The target is the regulatory protein RecX from the Terrabacteria group, possibly a single domain of it.

Target sequence: MEPGRPRRRATRRQKELRSSSDPGPGAYDVGLRLLAIRPHSTAELRRKLARRGLAADDVQAALARLRERGYLDDAAYARALVRRRAESRGARAIGAELFAKGIGREVAGVALAGLDREAELEAAERLVRRFGRGLAGNELLQSVGPKLLRRGFAPHLVREACRRATASQP

Starting antibody Fv, numbered sequentially along each chain: VH: EVQLVQSGAEVKKPGASVKVSCKASGYDFEFYFTHWVRQAPGQGLEWIGGILLFLDATVYRRKFQGRVTMTADTSTSTVYMELSSLRSEDTAVYYCARDGFDQGMVVWGQGTLVTVSS VL: DVQVTQSPSSLSASVGDRVTITCRSSQSVLDEDGINYLSWYLHKPGKAPQLLIYEASILFSGVPDRFSGSGSGTDFTLTISSLQPEDFATYYCMQFRGNRYTFGQGTKVEIK

Predicted structure:
């Protein structure tokens, strides 16, 4: 178990990239590679770069350049997270996760405003049917309501999802 | 800003009851579980239970059933935890915490020391 | 009831050391959607517990990057890659699948 060393070896391809247009061996290059694997928030990427022992000023400059070049975009990150979570979570939990990822309130609010209300209700209803097999009416709401609230669905969606699930039973 | 502020320290005798308050601000507290957690001296964190007003639901750890009651007052946005038949081993710091969805408990009150001594 | 056991119960370490704490749950905390209801907390005397890690491996905002979590189902690990002076505290894992919550007994991390 020998973790903890930042990834410092440059492959042959990495050396070629550095010699062509951005010769910096540090924060920018590492950030670009992490973003190539998957999207990151600014806060998440800063944390990963700092963990590699890179100087705070170098990290900040690299983040600014990555944003300027369009590789780092918190608004796009937030929208993608909303889409990825919407099948199994409601807006309240997605908002909490955006905050946990360091997304600011304004950016998170815009991303959440794009959430399709009917799709959110459908996700809630799917969970109600899965969690509440054989239950209906208030018994369904009492049994399943806490679970849906934990998933971040708003109370009115919880009531409506339970109502729909009850109405669609034979 | 989301915040939980608890009542002050209490000193009680064995056999008495204590009622600790937890005032919520910055959110619609009736739609979140509020949990209570304690830590006795030299011991770890221990979940006591939680209350959710939206569904009139309470969940208590089995160890505390029969001795604990959780209530709330929507007009003051305050949750209460009452523990009866106190013993010296109930001496602890008592915390309230708001449910944080799949994160667990994120927002905590500052804690209330309850001392049970003769 | 779900039992949660941490190991070790205490440890002594120097600044800069790598620290590993394990957590075992008697029942799986993984749900059918792949969510592990397992969080890690730091707790110092006189302060409220602080969330470090949620869903077993996701770092909470503002938590230093030397902390990491791994594991799924019943077995979990918290790692501090390079211990700092401010990391002396008691660490707890907590399972919360369902509506019941169980803390591990805690791991006290002390400086040598």
């Amino acid at each position: 178990m020998e973790p903890g060393r930042p990834r410092r070896r440059a492959t042959r391809r990495q050396k070629e990239l550095r010699s062509s247009s951005d010769p910096g061996p540090g924060a920018y290059d590492v950030g670009l590679r992490l973003l190539a694997i998957r999207p990151h928030s600014t806060a998440e990427l800063r944390r990963k770069l700092a963990r590699r022992g890179l100087a705070a000023d170098d990290v900040q400059a690299a983040l600014a350049r990555l944003r300027e070049r369009g590789y780092l975009d918190d608004a796009a990150y937030a929208r993608a997270l909303v889409r990825r979570r919407a099948e199994s979570r409601g807006a309240r939990a997605i908002g909490a996760e955006l905050f946990a990822k360091g997304i600011g309130r304004e950016v998170a609010g815009v991303a959440l405003a794009g959430l399709d209300r009917e799709a959110e209700l459908e996700a809630a209803e799917r969970l109600v049917r899965r969690f509440g097999r054989g239950l209906a009416g208030n018994e369904l709401l009492q049994s399943v309501g806490p679970k849906l609230l934990r998933r971040g669905f708003a109370p009115h969606l919880v009531r409506e999802a339970c109502r729909r699930a009850t109405a669609s039973q034979p | 800003e989301v915040q939980l502020v608890q009542s002050g320290a209490e000193v009680k005798k064995p056999g008495a009851s204590v009622k600790v308050s937890c005032k919520a601000s910055g959110y619609d507290f009736e739609f979140y579980f509020t949990h209570w957690v304690r830590q006795a001296p030299g011991q770890g964190l221990e979940w006591i239970g939680g209350i959710l007003l939206f569904l009139d639901a309470t969940v208590y750890r089995r160890k505390f059933q029969g001795r604990v009651t959780m209530t709330a007052d929507t007009s003051t946005s305050t949750v209460y935890m009452e523990l009866s038949s106190l013993r010296s081993e109930d001496t602890a710091v008592y915390y309230c915490a708001r449910d944080g969805f799949d994160q667990g408990m994120v927002v905590w009150g500052q804690g209330t020391l309850v001392t049970v001594s003769s | 009831d779900v039992q949660v056991t941490q190991s070790p119960s205490s440890l002594s370490a120097s600044v800069g050391d790598r620290v590993t704490i394990t957590c075992r749950s008697s029942q799986s905390v993984l749900d059918e959607d792949g969510i592990n209801y397992l969080s890690w907390y730091l707790h110092k005397p006189g302060k409220a517990p602080q969330l470090l890690i949620y869903e077993a491996s996701i770092l909470f905002s503002g938590v230093p990057d030397r902390f990491s979590g791994s594991g799924s189902g019943t077995d979990f690990t918290l790692t501090i890659s390079s211990l700092q002076p401010e990391d002396f505290a008691t660490y707890y894992c907590m399972q919360f699948r369902g509506n019941r919550y169980t803390f591990g007994q805690g791991t006290k991390v002390e400086i040598k």

Every structure and outcome here is a computed prediction, and none comes from measurement.

## Candidate 1

Should heavy-chain D99->E + F101->Y, both in CDR-H3, be considered a downgrade from the starting design?

Result: No, a predicted upgrade, and it becomes the baseline. Heavy-chain D99 has no lasting target contact, whereas E99 lies against target R150 and forms a salt bridge with it, probably thanks to its extra reach. Heavy-chain Y101 keeps the phenylalanine's contacts with target R92, A93, A96, R150 and G152, and neighbouring heavy-chain D102 gains a backbone hydrogen bond to target R150. The firmer hold on this arginine may explain the gain, though neither mutation is tested alone.

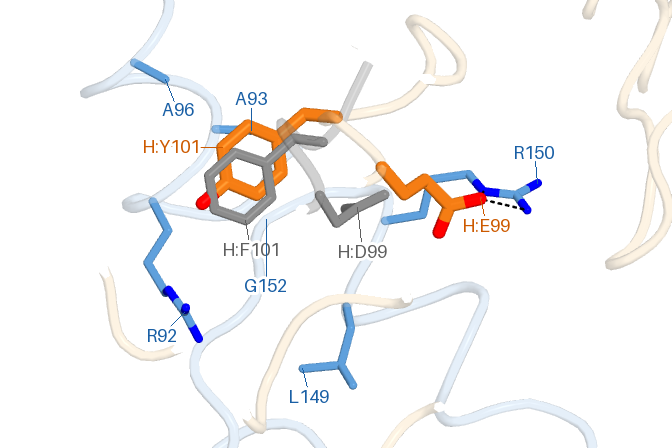
Heavy-chain D99->E + F101->Y, with old side chains in gray, new ones in orange, and target residues including R92, A96 and R150 in blue. Here and below, any dashes link polar atoms that lie close in one sampled model; the text goes by what most predictions agree on, which may be fewer bonds.

## Candidate 2

Does light-chain D33->E + Y37->F, in CDR-L1, favour binding or disfavour it?

Result: It disfavours binding in the model, so the baseline stays. Light-chain D33 forms salt bridges with target R130 and R151. The longer E33 keeps R130 but leaves R151, touching target S88 and L127 instead. Light-chain F37 rests against target R150 but lacks the hydroxyl that bonds to target K147 and R151. Either loss of polar contacts could be responsible.

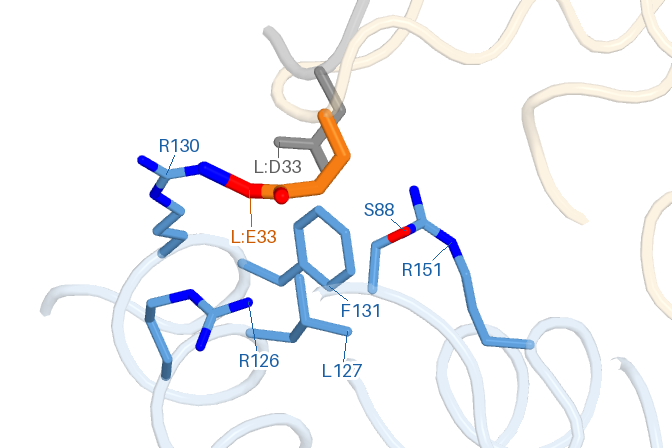
Light-chain D33->E, with target S88, L127, R130 and R151.

## Candidate 3

Is the light-chain D33->W variant a stronger binder than the baseline?

Result: No, it is predicted to be weaker and is set aside. Tryptophan spreads over target L127, R130, F131 and R151, but cannot make the aspartate's salt bridges to those arginines. On this basic patch, added surface seems a poor exchange for a well-placed negative charge.

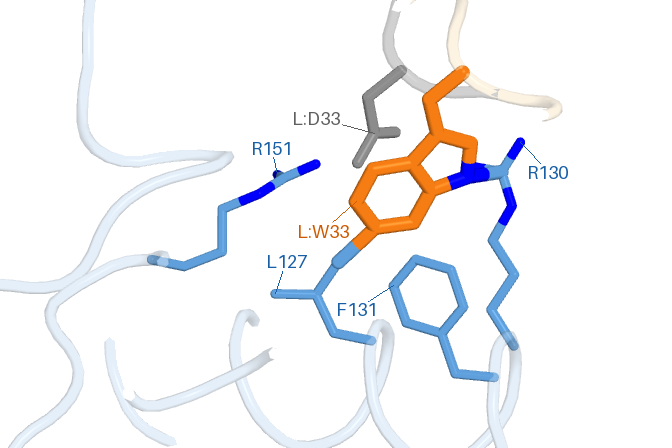
Light-chain D33->W, with target L127, R130, F131 and R151.

## Candidate 4

How would heavy-chain L55->H + Y101->D change the binder's engagement with the target?

Result: It greatly weakens predicted engagement and is dropped. In the baseline, heavy-chain L55 in CDR-H2 lies along target L141, Q142, G145 and P146, while heavy-chain Y101 spans the surface from target R92 to R150. The candidate cannot be placed reliably, so its contacts are unknown. Replacing a broad aromatic ring with a small charged group is a plausible cost, but the histidine may contribute too.

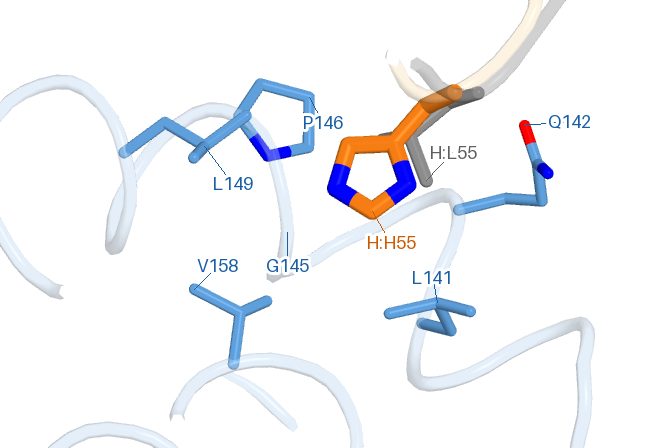
Heavy-chain L55->H laid onto the baseline's pose, with target L141, Q142, G145 and P146.

## Candidate 5

Could you check whether light-chain E32->L, in CDR-L1, gives the target a stronger partner than the baseline?

Result: Yes, a stronger partner by prediction, and E32->L joins the baseline. Leucine gives up the glutamate's salt bridge to target R130 but still touches R130 and F131, whose aliphatic stem and ring may suit a nonpolar neighbour. Other charges change partners: light-chain D33 trades target R130 for K147, heavy-chain D28 pairs with target R92, and light-chain D31 and D65 lose their bridges to target R151 and R51, respectively. The benefit may therefore be partly indirect.

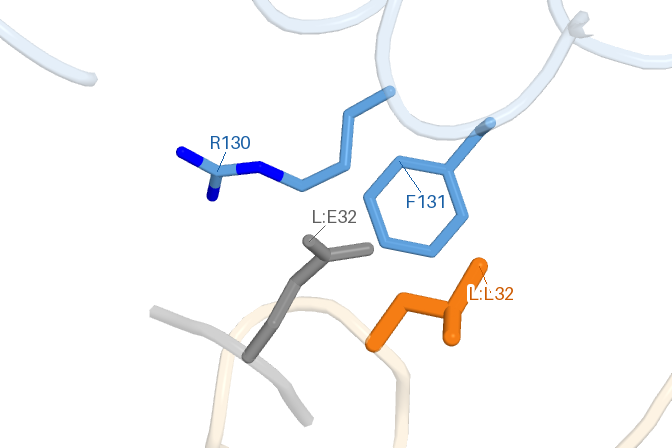
Light-chain E32->L, with target R130 and F131.

## Candidate 6

Does the heavy-chain L55->T variant show enhanced affinity over the baseline?

Result: No, computed affinity is comparable, and the baseline keeps leucine. Threonine retains the backbone hydrogen bond and contact with target Q142 but no longer reaches target L141, G145 or P146. Heavy-chain F54 picks up target L141, which may offset the smaller side chain.

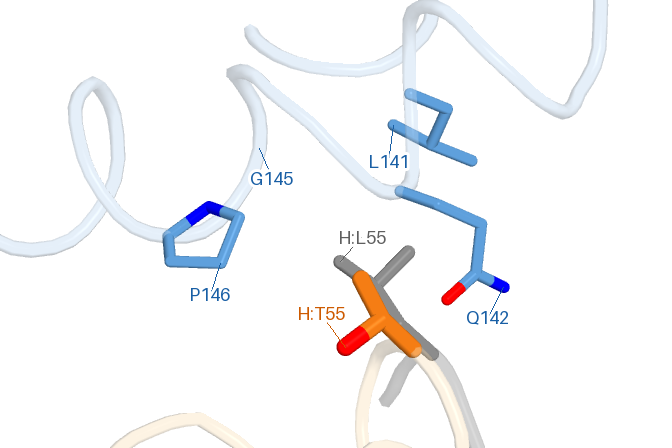
Heavy-chain L55->T, with target L141, Q142, G145 and P146.

## Candidate 7

Is heavy-chain Y32->F + F54->Y a downgrade from the baseline?

Result: No, it is modelled as essentially a lateral move, and is not carried forward. In CDR-H1, heavy-chain position 32 loses its hydroxyl and its hydrogen bond to target R92. In CDR-H2, heavy-chain Y54 gives up target L149 but adds hydrogen bonds to target R159 and the backbone of P155. The effects may cancel, or each may be small.

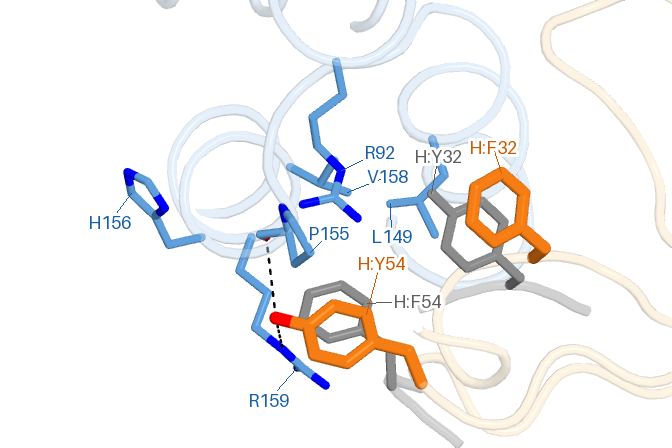
Heavy-chain Y32->F + F54->Y, with target R92, L149, P155 and R159.

## Candidate 8

Does heavy-chain F31->V + light-chain L32->S favour binding or disfavour it?

Result: It is predicted to disfavour binding strongly, so neither mutation is kept. Heavy-chain V31, in CDR-H1, still touches target P155. Light-chain S32 makes a backbone hydrogen bond to target R130 but loses the leucine's packing against R130 and F131. Both side chains shrink, so lost nonpolar surface is a likely cause. The salt bridge from heavy-chain D28 to target R92 also disappears.

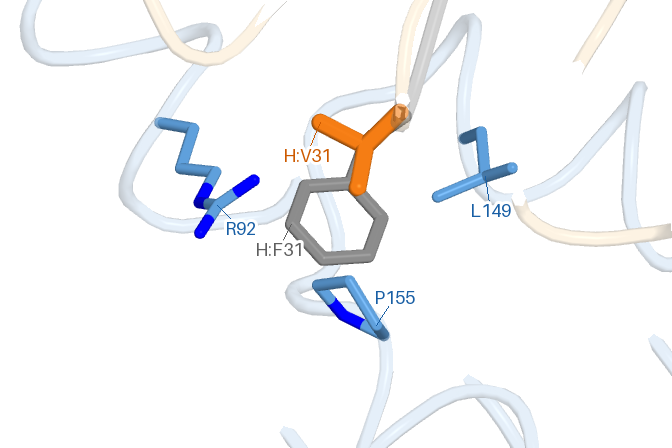
Heavy-chain F31->V, with target R92, L149 and P155.

## Candidate 9

Is the variant with heavy-chain D102->T + light-chain L32->I a stronger binder than the baseline?

Result: No, it is expected to be weaker, and the baseline stands. Heavy-chain T102 keeps the backbone hydrogen bond to target R150 but forfeits the aspartate's salt bridges to target R89 and R151. Light-chain I32 still meets target R130 and F131. That points toward the lost charge, although isoleucine's different shape could matter, since light-chain D33 also loses its bridge to target K147.

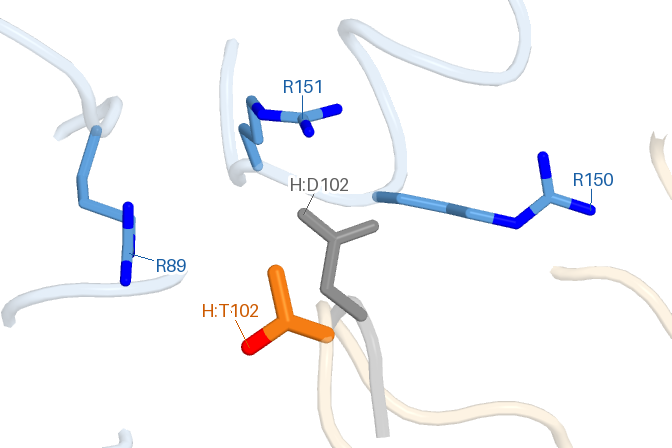
Heavy-chain D102->T, with target R89, R150 and R151.

## Candidate 10

How would heavy-chain F54->L + light-chain D33->K change engagement with the target?

Result: It sharply weakens modelled engagement and is discarded. The predicted complex is too uncertain to give contacts. In the baseline, heavy-chain F54 covers target L149, P155 and R159, and light-chain D33 pairs with target K147 and R151. A lysine would probably be repelled by that basic pair, and losing the ring may add to the cost.

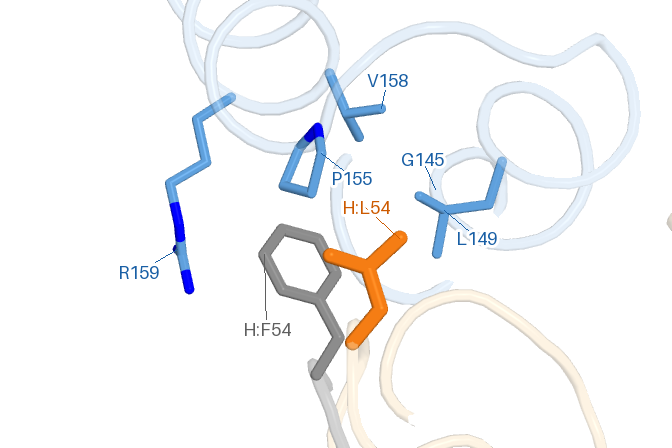
Heavy-chain F54->L laid onto the baseline's pose, with target L149, P155 and R159.

## Candidate 11

Could you check whether heavy-chain L55->F + light-chain I35->Q gives the target a stronger partner?

Result: No, the prediction is a weaker one, and the baseline is unchanged. Heavy-chain F55 extends to target L149 and V158 but loses target Q142, including the backbone hydrogen bond. In CDR-L1, light-chain I35 only grazes target R151, whereas Q35 hydrogen-bonds to target R89. With gains alongside losses, the contacts do not clearly explain the decline.

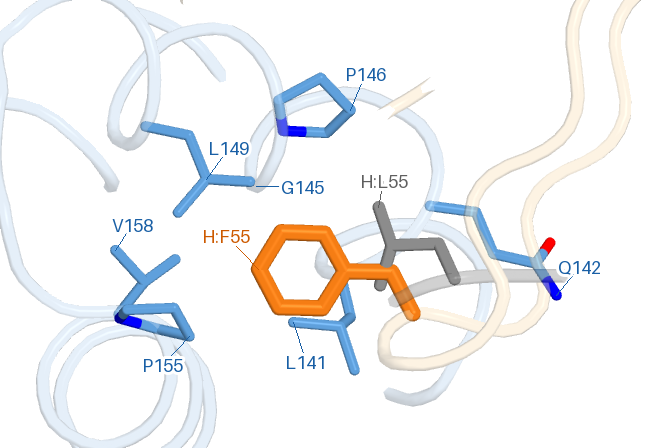
Heavy-chain L55->F, with target L141, Q142, L149 and V158.

## Candidate 12

Does light-chain N99->L, in CDR-L3, show enhanced affinity over the baseline?

Result: No, predicted affinity is diminished, so asparagine stays. Its hydrogen bond to target R150 gives way to a nonpolar contact with target P146. Light-chain F96 and R97 gain backbone hydrogen bonds to target R150, while heavy-chain F33 loses touch with it. A polar side chain seems the better fit beside this arginine.

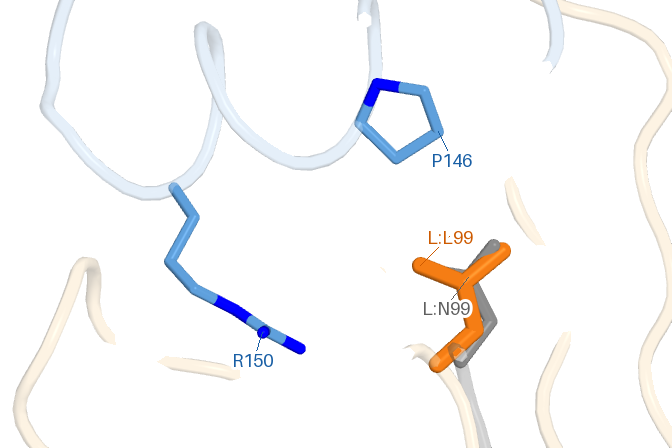
Light-chain N99->L, with target P146 and R150.

## Candidate 13

Should light-chain D33->N + S61->A be considered a downgrade from the baseline?

Result: Yes, a large predicted downgrade, and it is not adopted. Light-chain N33 hydrogen-bonds to target R130 but loses the aspartate's contact with target F131 and its salt bridges to K147 and R151. In CDR-L2, light-chain A61 touches target A100 without the serine's hydrogen bond to that backbone. Asparagine is close to aspartate in size, which suggests that charge matters, though the alanine's share is unknown.

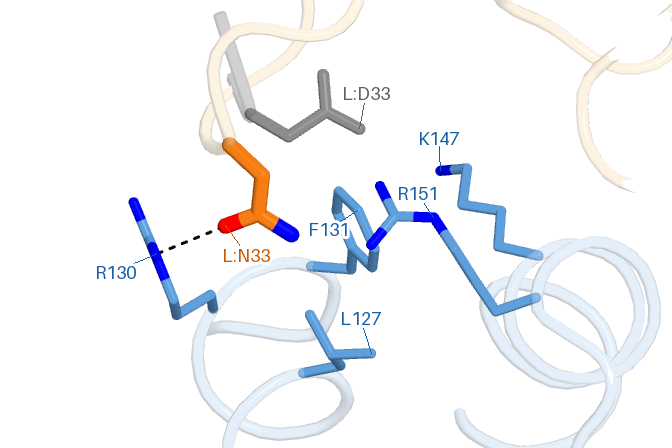
Light-chain D33->N, with target R130, F131, K147 and R151.

## Candidate 14

Does heavy-chain F54->A + light-chain F96->I favour binding or disfavour it?

Result: It heavily disfavours computed binding, and the baseline remains. Heavy-chain A54 still touches target P155 and bonds through its backbone to target R159, but the ring's packing against L149 and R159 is gone. In CDR-L3, light-chain F96 lies against target R150, whereas I96 makes no lasting contact. Removing either ring could account for the drop.

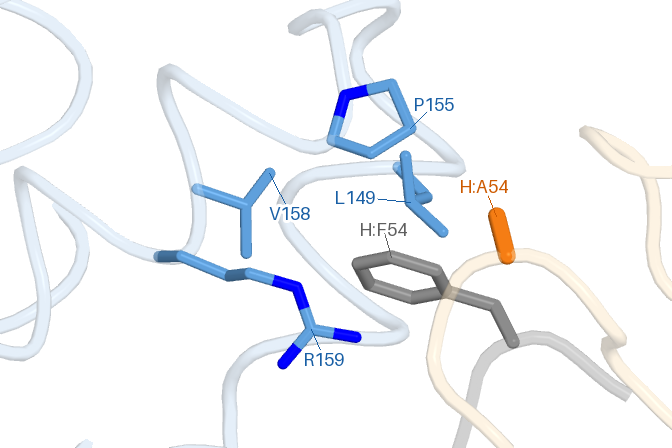
Heavy-chain F54->A, with target L149, P155, V158 and R159.

## Which design is best overall?

Candidate 5, carrying heavy-chain D99->E + F101->Y and light-chain E32->L, is predicted to be far better than the start, and its interface is modelled with confidence.

Its sequence: VH: EVQLVQSGAEVKKPGASVKVSCKASGYDFEFYFTHWVRQAPGQGLEWIGGILLFLDATVYRRKFQGRVTMTADTSTSTVYMELSSLRSEDTAVYYCAREGYDQGMVVWGQGTLVTVSS VL: DVQVTQSPSSLSASVGDRVTITCRSSQSVLDLDGINYLSWYLHKPGKAPQLLIYEASILFSGVPDRFSGSGSGTDFTLTISSLQPEDFATYYCMQFRGNRYTFGQGTKVEIK

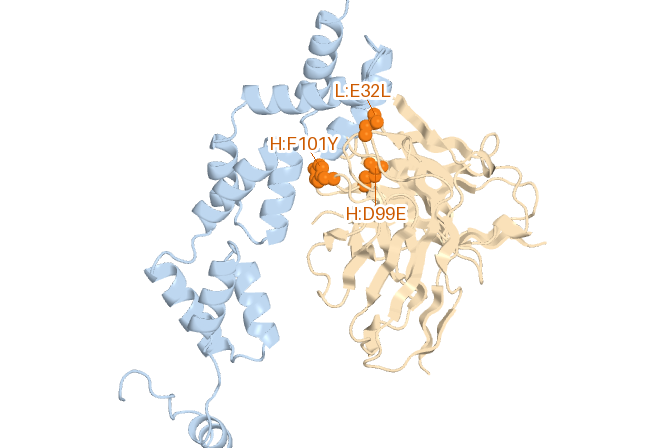
The whole final complex, with the target pale blue, the binder pale orange, and the side chains that differ from the start as orange spheres.

## What does this target want from a binder?

The predictions favour well-placed acids against a basic surface. Heavy-chain E99 pairs with target R150, heavy-chain D102 with target R89 and R151, and light-chain D33 with target K147 and R151. Target R150 is a hub that also takes a hydrogen bond from light-chain N99 and aromatic contacts from heavy-chain F33 and Y101 and light-chain F96.

An acid is not preferred everywhere: at light-chain 32, beside target R130 and F131, leucine is favoured over glutamate. The predictions also lean toward an aromatic ring at heavy-chain 54, against target P155 and R159, while heavy-chain 55 accepts leucine or threonine.

Single mutations argue against tryptophan at light-chain 33 and leucine at light-chain 99. Paired mutations argue, less directly, against lengthening, neutralising or reversing the acid at light-chain 33, removing the charge at heavy-chain 102, shrinking light-chain 32 to serine, or giving up the rings at heavy-chain 31, 54 and 101 and light-chain 96.